A binder for this site on an archaeal GTP-binding protein had to cover exposed aromatic and aliphatic side chains while accommodating the charged groups scattered among them. Burying a hydrophobic patch is generally favourable, but taking water away from a neighbouring charge is costly unless a polar partner replaces it. Here both kinds of surface were spread across strands, loops and helices.

The target had the sequence: MTTKQKICIIGEQSVGKSSLLSLLQGREVQEERVPTVGLEVEDSILSGKKCSIWDLGGQKRFKFMWQDFLKGAGLAVIVCDSTEKNVKQTKEIYNRFERTLGTKIIAIANKQDLPGRLSAQEVQKRLGGLKTYGMSAIRPELRERMKEILEYEIATY

The starting design, a minibinder of 89 residues, had the sequence: DYERQVRKVYEYLKNMPEDSFLREIFLKVEEAGNIEDIDVDELVDSAYEKMRRVYADLSEEELRKTLRENIKFYIEKFAELIRKYRELQ

Co-folded model of the target and the binder:
């Protein structure tokens, strides 16, 4: 039985969580339906360690239970689409979980390839200093950068 | 891939920390002969105590109502997941 590092990805619907998973895997993530419990699990290897990446659904009714799903995670990754509206919603999510989780939390300011988006620095400021990285999950050349971010943050508690 | 995800999600829920409320619901569904026998009021009370500080901006009535709706939803969905998992065994 192999101990796995748990990485949870959370965020509103349509922020690009599926694209982020596809980027990390280097391939299209298959959209196979599991009974609708709002969870998708993918295995990955980061820095030679097995990691389970758990993509939690963005549906309203699942958000009340996100706190419980995040228990035991070595890293929580909140993904936003870098719009002002979504960053405000992301701040609300972060505020609810910040003090009640023992889990390290970072943000991904996704969709940086699109015009009119807040920079990672602007997103970080609006999120109260929460460590925020810019990303364009649809750009396959950024795969190694995304892996490096996760590997660095897992290694630093 | 469907079968792989069913197994992974089942194992995730089964092996959540012992103080996990979602695991509590999952185990009650797994052990129940009939999900209609599950004491939803007891689960709502337990969840309310765990969540009232996080959702202090909601009234007790509003939070309990939302929790009840979510707990009933998860009971049904966990039953479906467990049934599908058992079919794969």
């Amino acid at each position: 039985m192999t101990t796995k590092q748990k990485i949870c990805i959370i965020g509103e619907q349509s922020v690009g969580k599926s694209s982020l998973l596809s980027l990390l895997q280097g391939r299209e993530v298959q959209e196979e339906r599991v009974p609708t419990v709002g969870l998708e699990v993918e295995d990955s290897i980061l820095s030679g360690k097995k990691c389970s990446i758990w993509d939690l659904g963005g549906q309203k009714r699942f958000k009340f239970m996100w706190q419980d799903f995040l228990k035991g995670a070595g890293l929580a990754v909140i993904v936003c689409d870098s719009t002002e509206k979504n960053v405000k919603q992301t701040k609300e999510i972060y505020n609810r979980f910040e003090r009640t989780l023992g889990t390290k939390i970072i943000a991904i300011a996704n969709k940086q390839d699109l015009p009119g988006r807040l920079s990672a620095q602007e997103v970080q400021k609006r999120l109260g200093g929460l460590k925020t990285y810019g990303m364009s999950a649809i750009r396959p050349e950024l795969r190694e950068r995304m892996k490096e971010i996760l590997e660095y943050e897992i290694a630093t508690y | 891939d469907y079968e792989r995800q069913v197994r992974k999600v089942y194992e995730y829920l089964k092996n959540m920390p012992e103080d996990s409320f979602l695991r509590e619901i999952f185990l009650k569904v797994e052990e129940a002969g009939n999900i209609e026998d599950i004491d939803v009021d007891e689960l709502v009370d337990s969840a309310y105590e765990k969540m009232r500080r996080v959702y202090a901006d909601l009234s007790e009535e509003e939070l309990r109502k939302t929790l009840r709706e979510n707990i009933k939803f998860y009971i049904e969905k966990f039953a479906e997941l467990i049934r599908k998992y058992r079919e794969l065994q």

All structures were computed, and the effects on binding are predictions that have not been tested by experiment. In the starting model, the binder's first helix lay along the target's strands, the beginning of its second helix met target D68, and its fourth helix and the preceding loop gathered around target R61, F62 and F64. Each trial made one edit to the best design so far and was compared with it.

The first trial was Y12A, in the binder's first helix, where the tyrosine had rested against target W54. With this edit made, recognition of the target was predicted to improve greatly, and Y12A was carried forward. Alanine still touched W54, while binder D1 and Y2 gained backbone hydrogen bonds to target E32, and binder V6 reached target V34. The tyrosine had probably been too bulky for the space, so that a methyl group let the helix settle more closely.

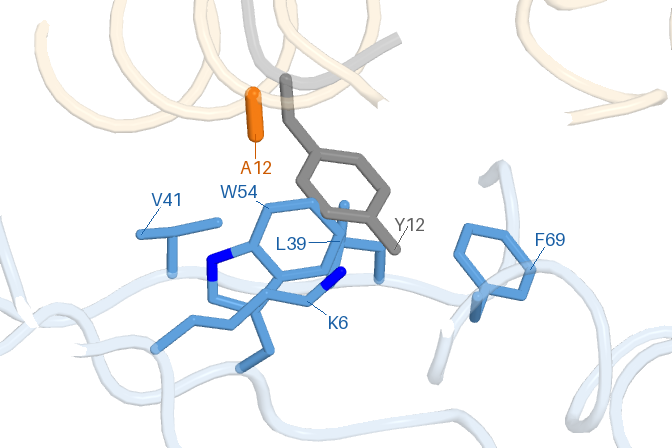
Y12A is shown with target K6, L39, V41, W54 and F69, with the old side chain in gray, the new one in orange and target residues in blue. In every panel, a dashed line is a polar contact in that particular model; the discussion ignores those that don't recur across predictions.

Y2I replaced a tyrosine of the same helix that lay across target R33, V34 and P35 and hydrogen-bonded through its backbone to E32. Relative to the best design so far, predicted binding was essentially unchanged, and the edit was not kept. Isoleucine contacted only E32 and R33, without the hydrogen bond, which suggested that the ring's wider coverage of this target loop contributed little.

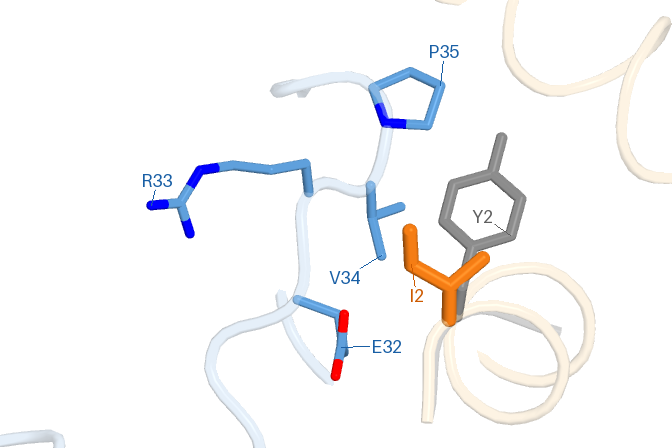
Y2I is shown beside target E32, R33, V34 and P35.

D1S altered the binder's first residue, whose backbone formed a hydrogen bond with target E32. For D1S, modelled binding held steady, and aspartate stayed. Serine only grazed E32, and the bond from binder Y2 to that residue disappeared as well. Chain ends are often mobile and well solvated, which may explain why these bonds seemed dispensable.

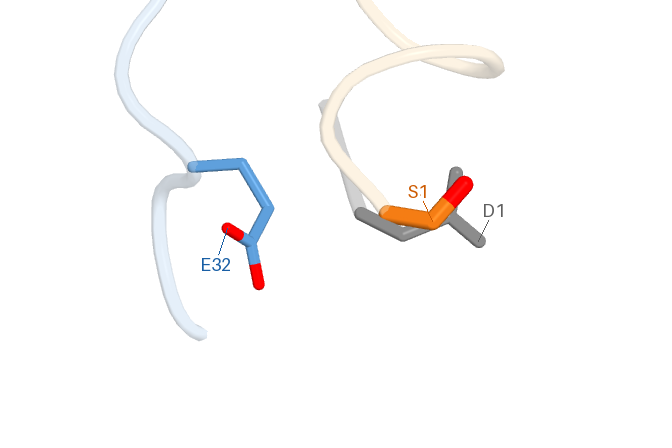
D1S is shown with target E32.

K77E reversed a charge in the binder's fourth helix, where the lysine had lightly brushed target P35, T36 and V37. Recognition of the target was expected to continue much as before, so the edit was set aside. Glutamate accepted a hydrogen bond from the backbone of T36, but that bond may only have repaid the cost of stripping water from the carboxylate.

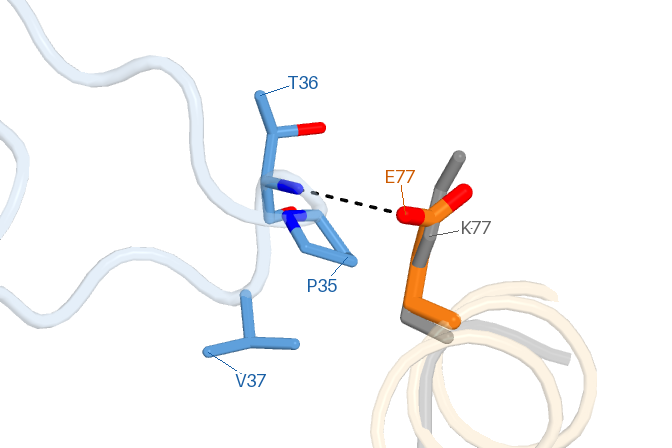
K77E is shown next to target P35, T36 and V37.

K8M changed a lysine in the binder's first helix that leaned on target V41 and formed a salt bridge with target D43. Compared with the best design so far, computed binding persisted at about the same level, and lysine was retained. Methionine lay along target V41, E42 and D43, and its broader contact plausibly made up for the lost ion pair.

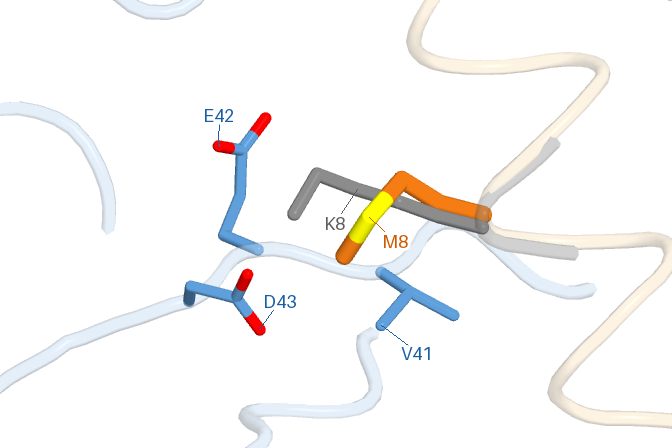
K8M is shown against target V41, E42 and D43.

L63M exchanged a leucine of the binder's fourth helix that sat against target F64. For this edit, predicted binding was steady, and it was not adopted. Methionine met the same ring, so either hydrophobic side chain appeared to serve.

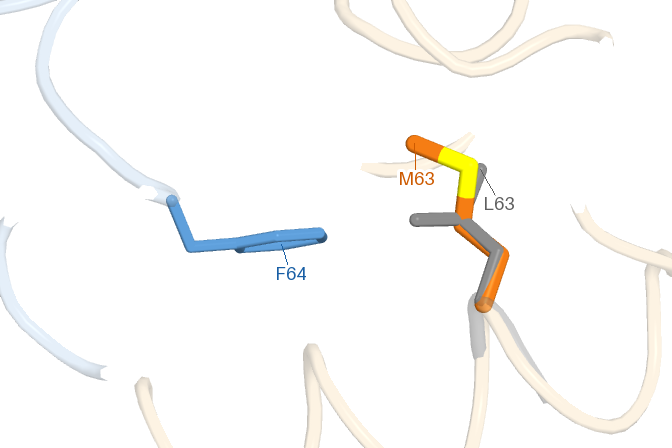
L63M is shown with target F64.

E69Q neutralised a glutamate in the binder's fourth helix that had made marginal contact with target R61. With the amide in place, recognition was predicted to remain about the same, and the design was left as it was. Glutamine had no consistent partner on the target. Any attraction between the original carboxylate and the arginine had presumably been weak.

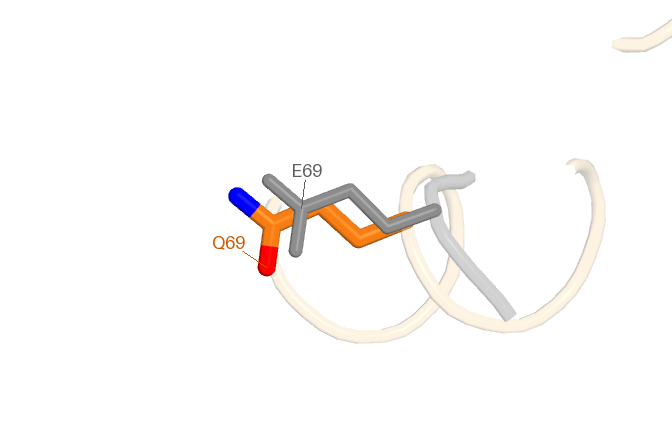
E69Q is shown, with no target residue near enough to be drawn.

A12W returned to the binder alanine that touched target W54. Relative to the best design so far, predicted binding deteriorated sharply, and alanine was kept. Tryptophan reached target L39 and F69 as well as W54, but binder Y2 lost its contact with target V34, and the backbone bonds to target E32 were gone. Like the original tyrosine, the large ring probably kept the helix from seating well, even though it touched more of the target.

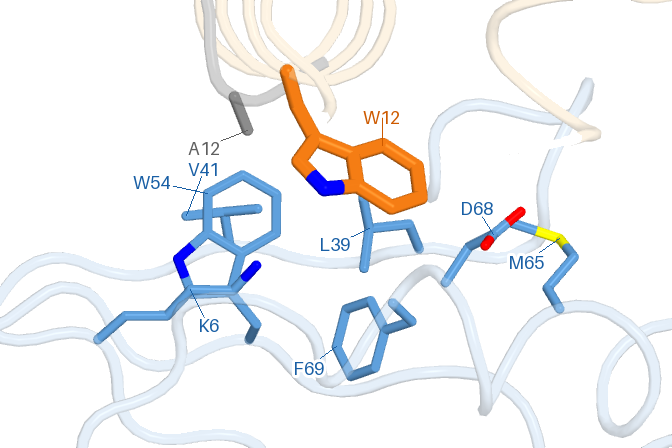
A12W is shown among target K6, L39, V41, W54, M65, D68 and F69.

Y55P fell in the loop after the binder's third helix, where the tyrosine lay against target F64 and R96 and hydrogen-bonded to the F64 backbone. For Y55P, modelled binding was far lower, and the edit was rejected. Proline made no lasting contact with the target, binder V54 lost its backbone bond to R96, and binder M51 parted from target M65. Both the missing ring and proline's restriction of the loop could have contributed.

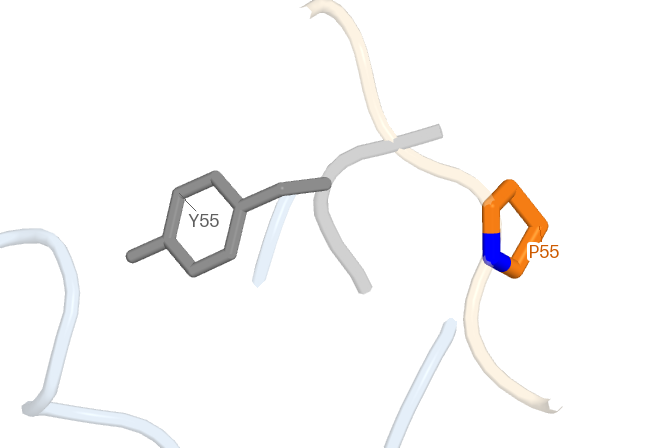
Y55P is shown with the old binder laid onto the new pose and no target residue near enough to be drawn.

Y55F removed only the hydroxyl of that tyrosine, the group able to bond to the backbone of target F64. With this edit made, recognition was predicted to deteriorate, though less than with proline, and tyrosine remained. Phenylalanine preserved the contacts with target F64 and R96 but lacked the hydrogen bond. Together, the two variants suggested that the hydroxyl mattered in its own right, in addition to the ring.

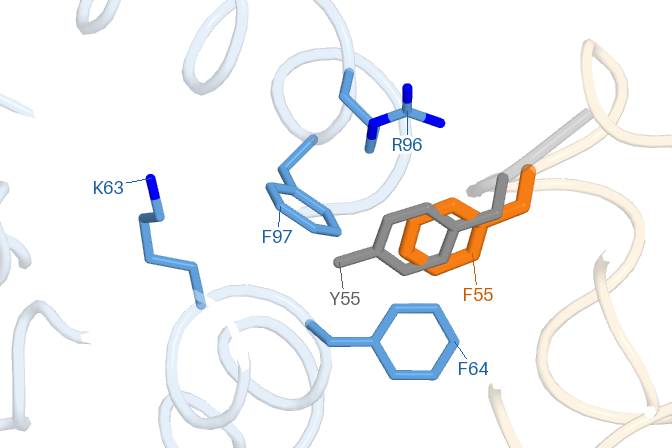
Y55F is shown with target K63, F64, R96 and F97.

F73V replaced a phenylalanine in the binder's fourth helix that rested on target R61 and F62. Against the best design so far, computed binding weakened, and the edit was dropped. Valine scarcely reached R61 and no longer met F62. It was probably too short to cover this patch, and its branching near the backbone also tends to suit helices poorly.

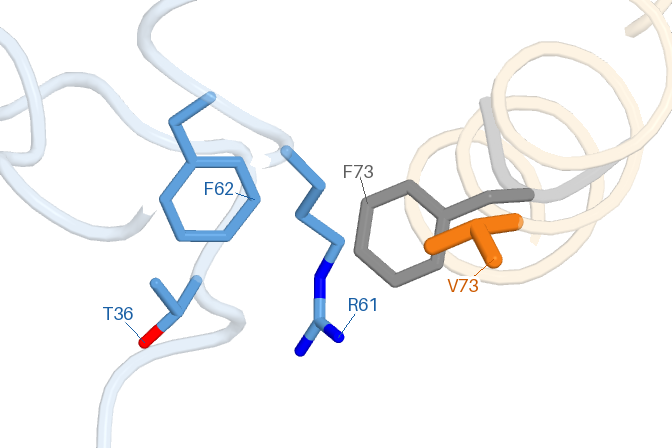
F73V is shown with target T36, R61 and F62.

R23E reversed a charge in the binder's second helix, where the arginine had been at the edge of contact with target D68. For R23E, predicted binding was lower, so arginine stayed. Glutamate was similarly peripheral, and the direct contacts did not explain the result. Repulsion from D68 was one possibility, since charges interact without touching.

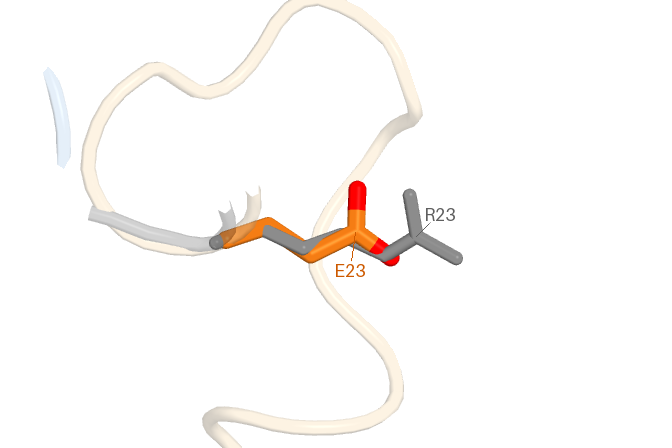
R23E is shown, with no target residue close enough to appear.

K50D reversed a charge in the binder's third helix, at a lysine with no regular partner on the target. With aspartate in place, recognition was expected to improve, and K50D was carried forward alongside Y12A. The aspartate just reached target K71, and binder Y55 gained a hydrogen bond to the backbone of target K63. Meanwhile, binder D19 lost its salt bridge to K71, and the backbone bonds to target E32 disappeared. A negative charge probably suited the neighbourhood of K71 better, although these mixed changes left the cause uncertain.

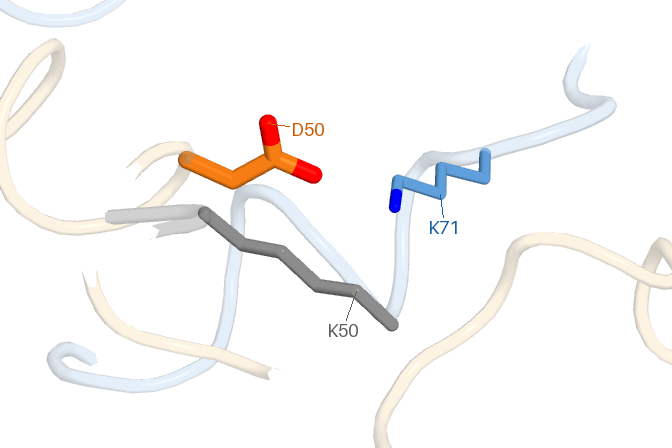
K50D is shown with target K71.

N70S shortened an asparagine in the binder's fourth helix that contacted target F64. Relative to the best design so far, now Y12A/K50D, modelled binding was about the same, and the edit was not retained. Serine also touched F64, implying that the amide was not needed there.

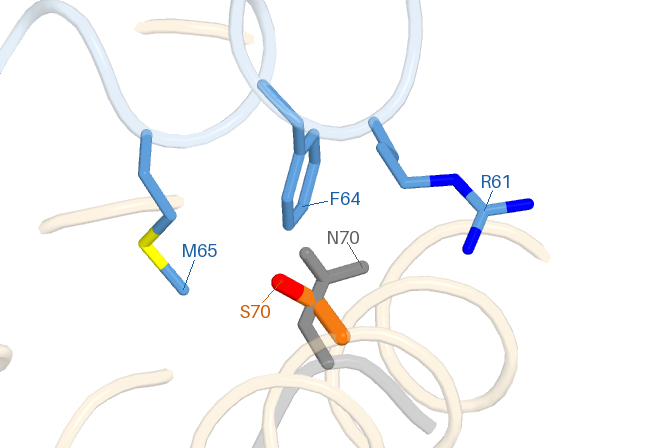
N70S is shown near target R61, F64 and M65.

L22P lay near the start of the binder's second helix, where the leucine nestled against target M65, D68 and F69 and made a backbone hydrogen bond to D68. For L22P, predicted binding was much lower, and leucine was kept. Proline touched the same residues but had no amide hydrogen to donate, and the bonds from binder S20 and F21 to D68 vanished too. The likely cost was an aspartate still covered by the binder but deprived of these polar partners.

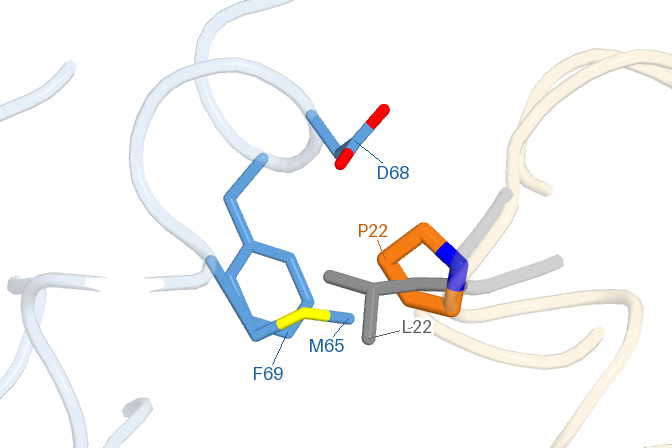
L22P is shown against target M65, D68 and F69.

F21I changed the adjacent binder residue, whose ring touched target M65 and whose backbone bonded to target D68. With this edit made, recognition was predicted to improve, and it was carried forward. Isoleucine kept the backbone bond and rested against D68 instead of M65. Binder D19 came against target K71, although binder D50 now lay near the like charge of D68 and the bond to target K63 was lost. The smaller side chain may have fitted more easily, but the contacts offered no clear explanation.

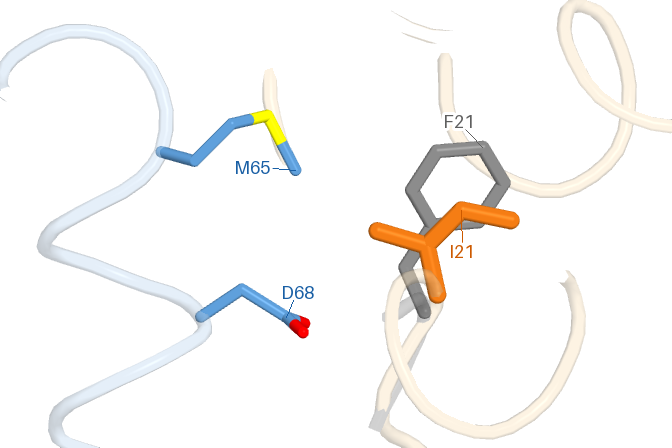
F21I is shown with target M65 and D68.

The best design of the series was Y12A/F21I/K50D, which ranked far above the start in predicted binding. Its interface was modelled with confidence and included a salt bridge between binder D50 and target K71.

Its sequence was: DYERQVRKVYEALKNMPEDSILREIFLKVEEAGNIEDIDVDELVDSAYEDMRRVYADLSEEELRKTLRENIKFYIEKFAELIRKYRELQ

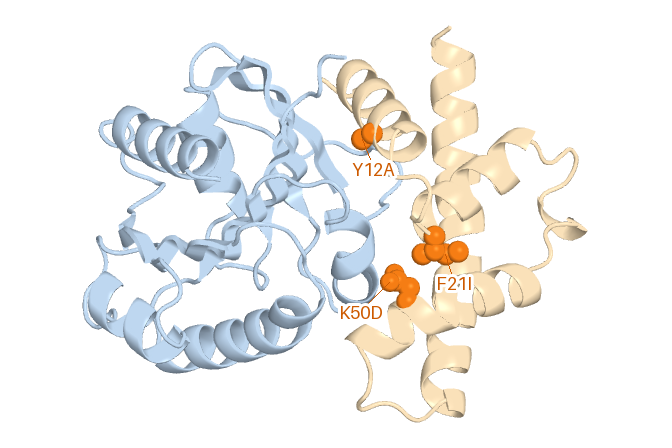
The whole final complex is shown with the target in pale blue, the binder in pale orange and the side chains that differ from the start as orange spheres.

Taken together, the predictions favoured a binder with a small side chain at position 12, facing target W54, and aromatic rings at two other places: tyrosine at 55, with its hydroxyl, against target F64 and R96, and phenylalanine at 73, over target R61 and F62. They also favoured surrounding target D68 with hydrogen bonds from binder S20 and the backbone of positions 21 and 22, with isoleucine preferred at 21 and leucine at 22 covering target M65 and F69. Aspartate was preferred to lysine at binder position 50, near target K71, whereas positions 1, 2, 8, 63, 69, 70 and 77 each tolerated the one substitution tried. The features to avoid in the binder, according to the models, were a bulky ring at 12, proline at 22 or 55, glutamate at 23, loss of the hydroxyl at 55, and a short branched side chain at 73.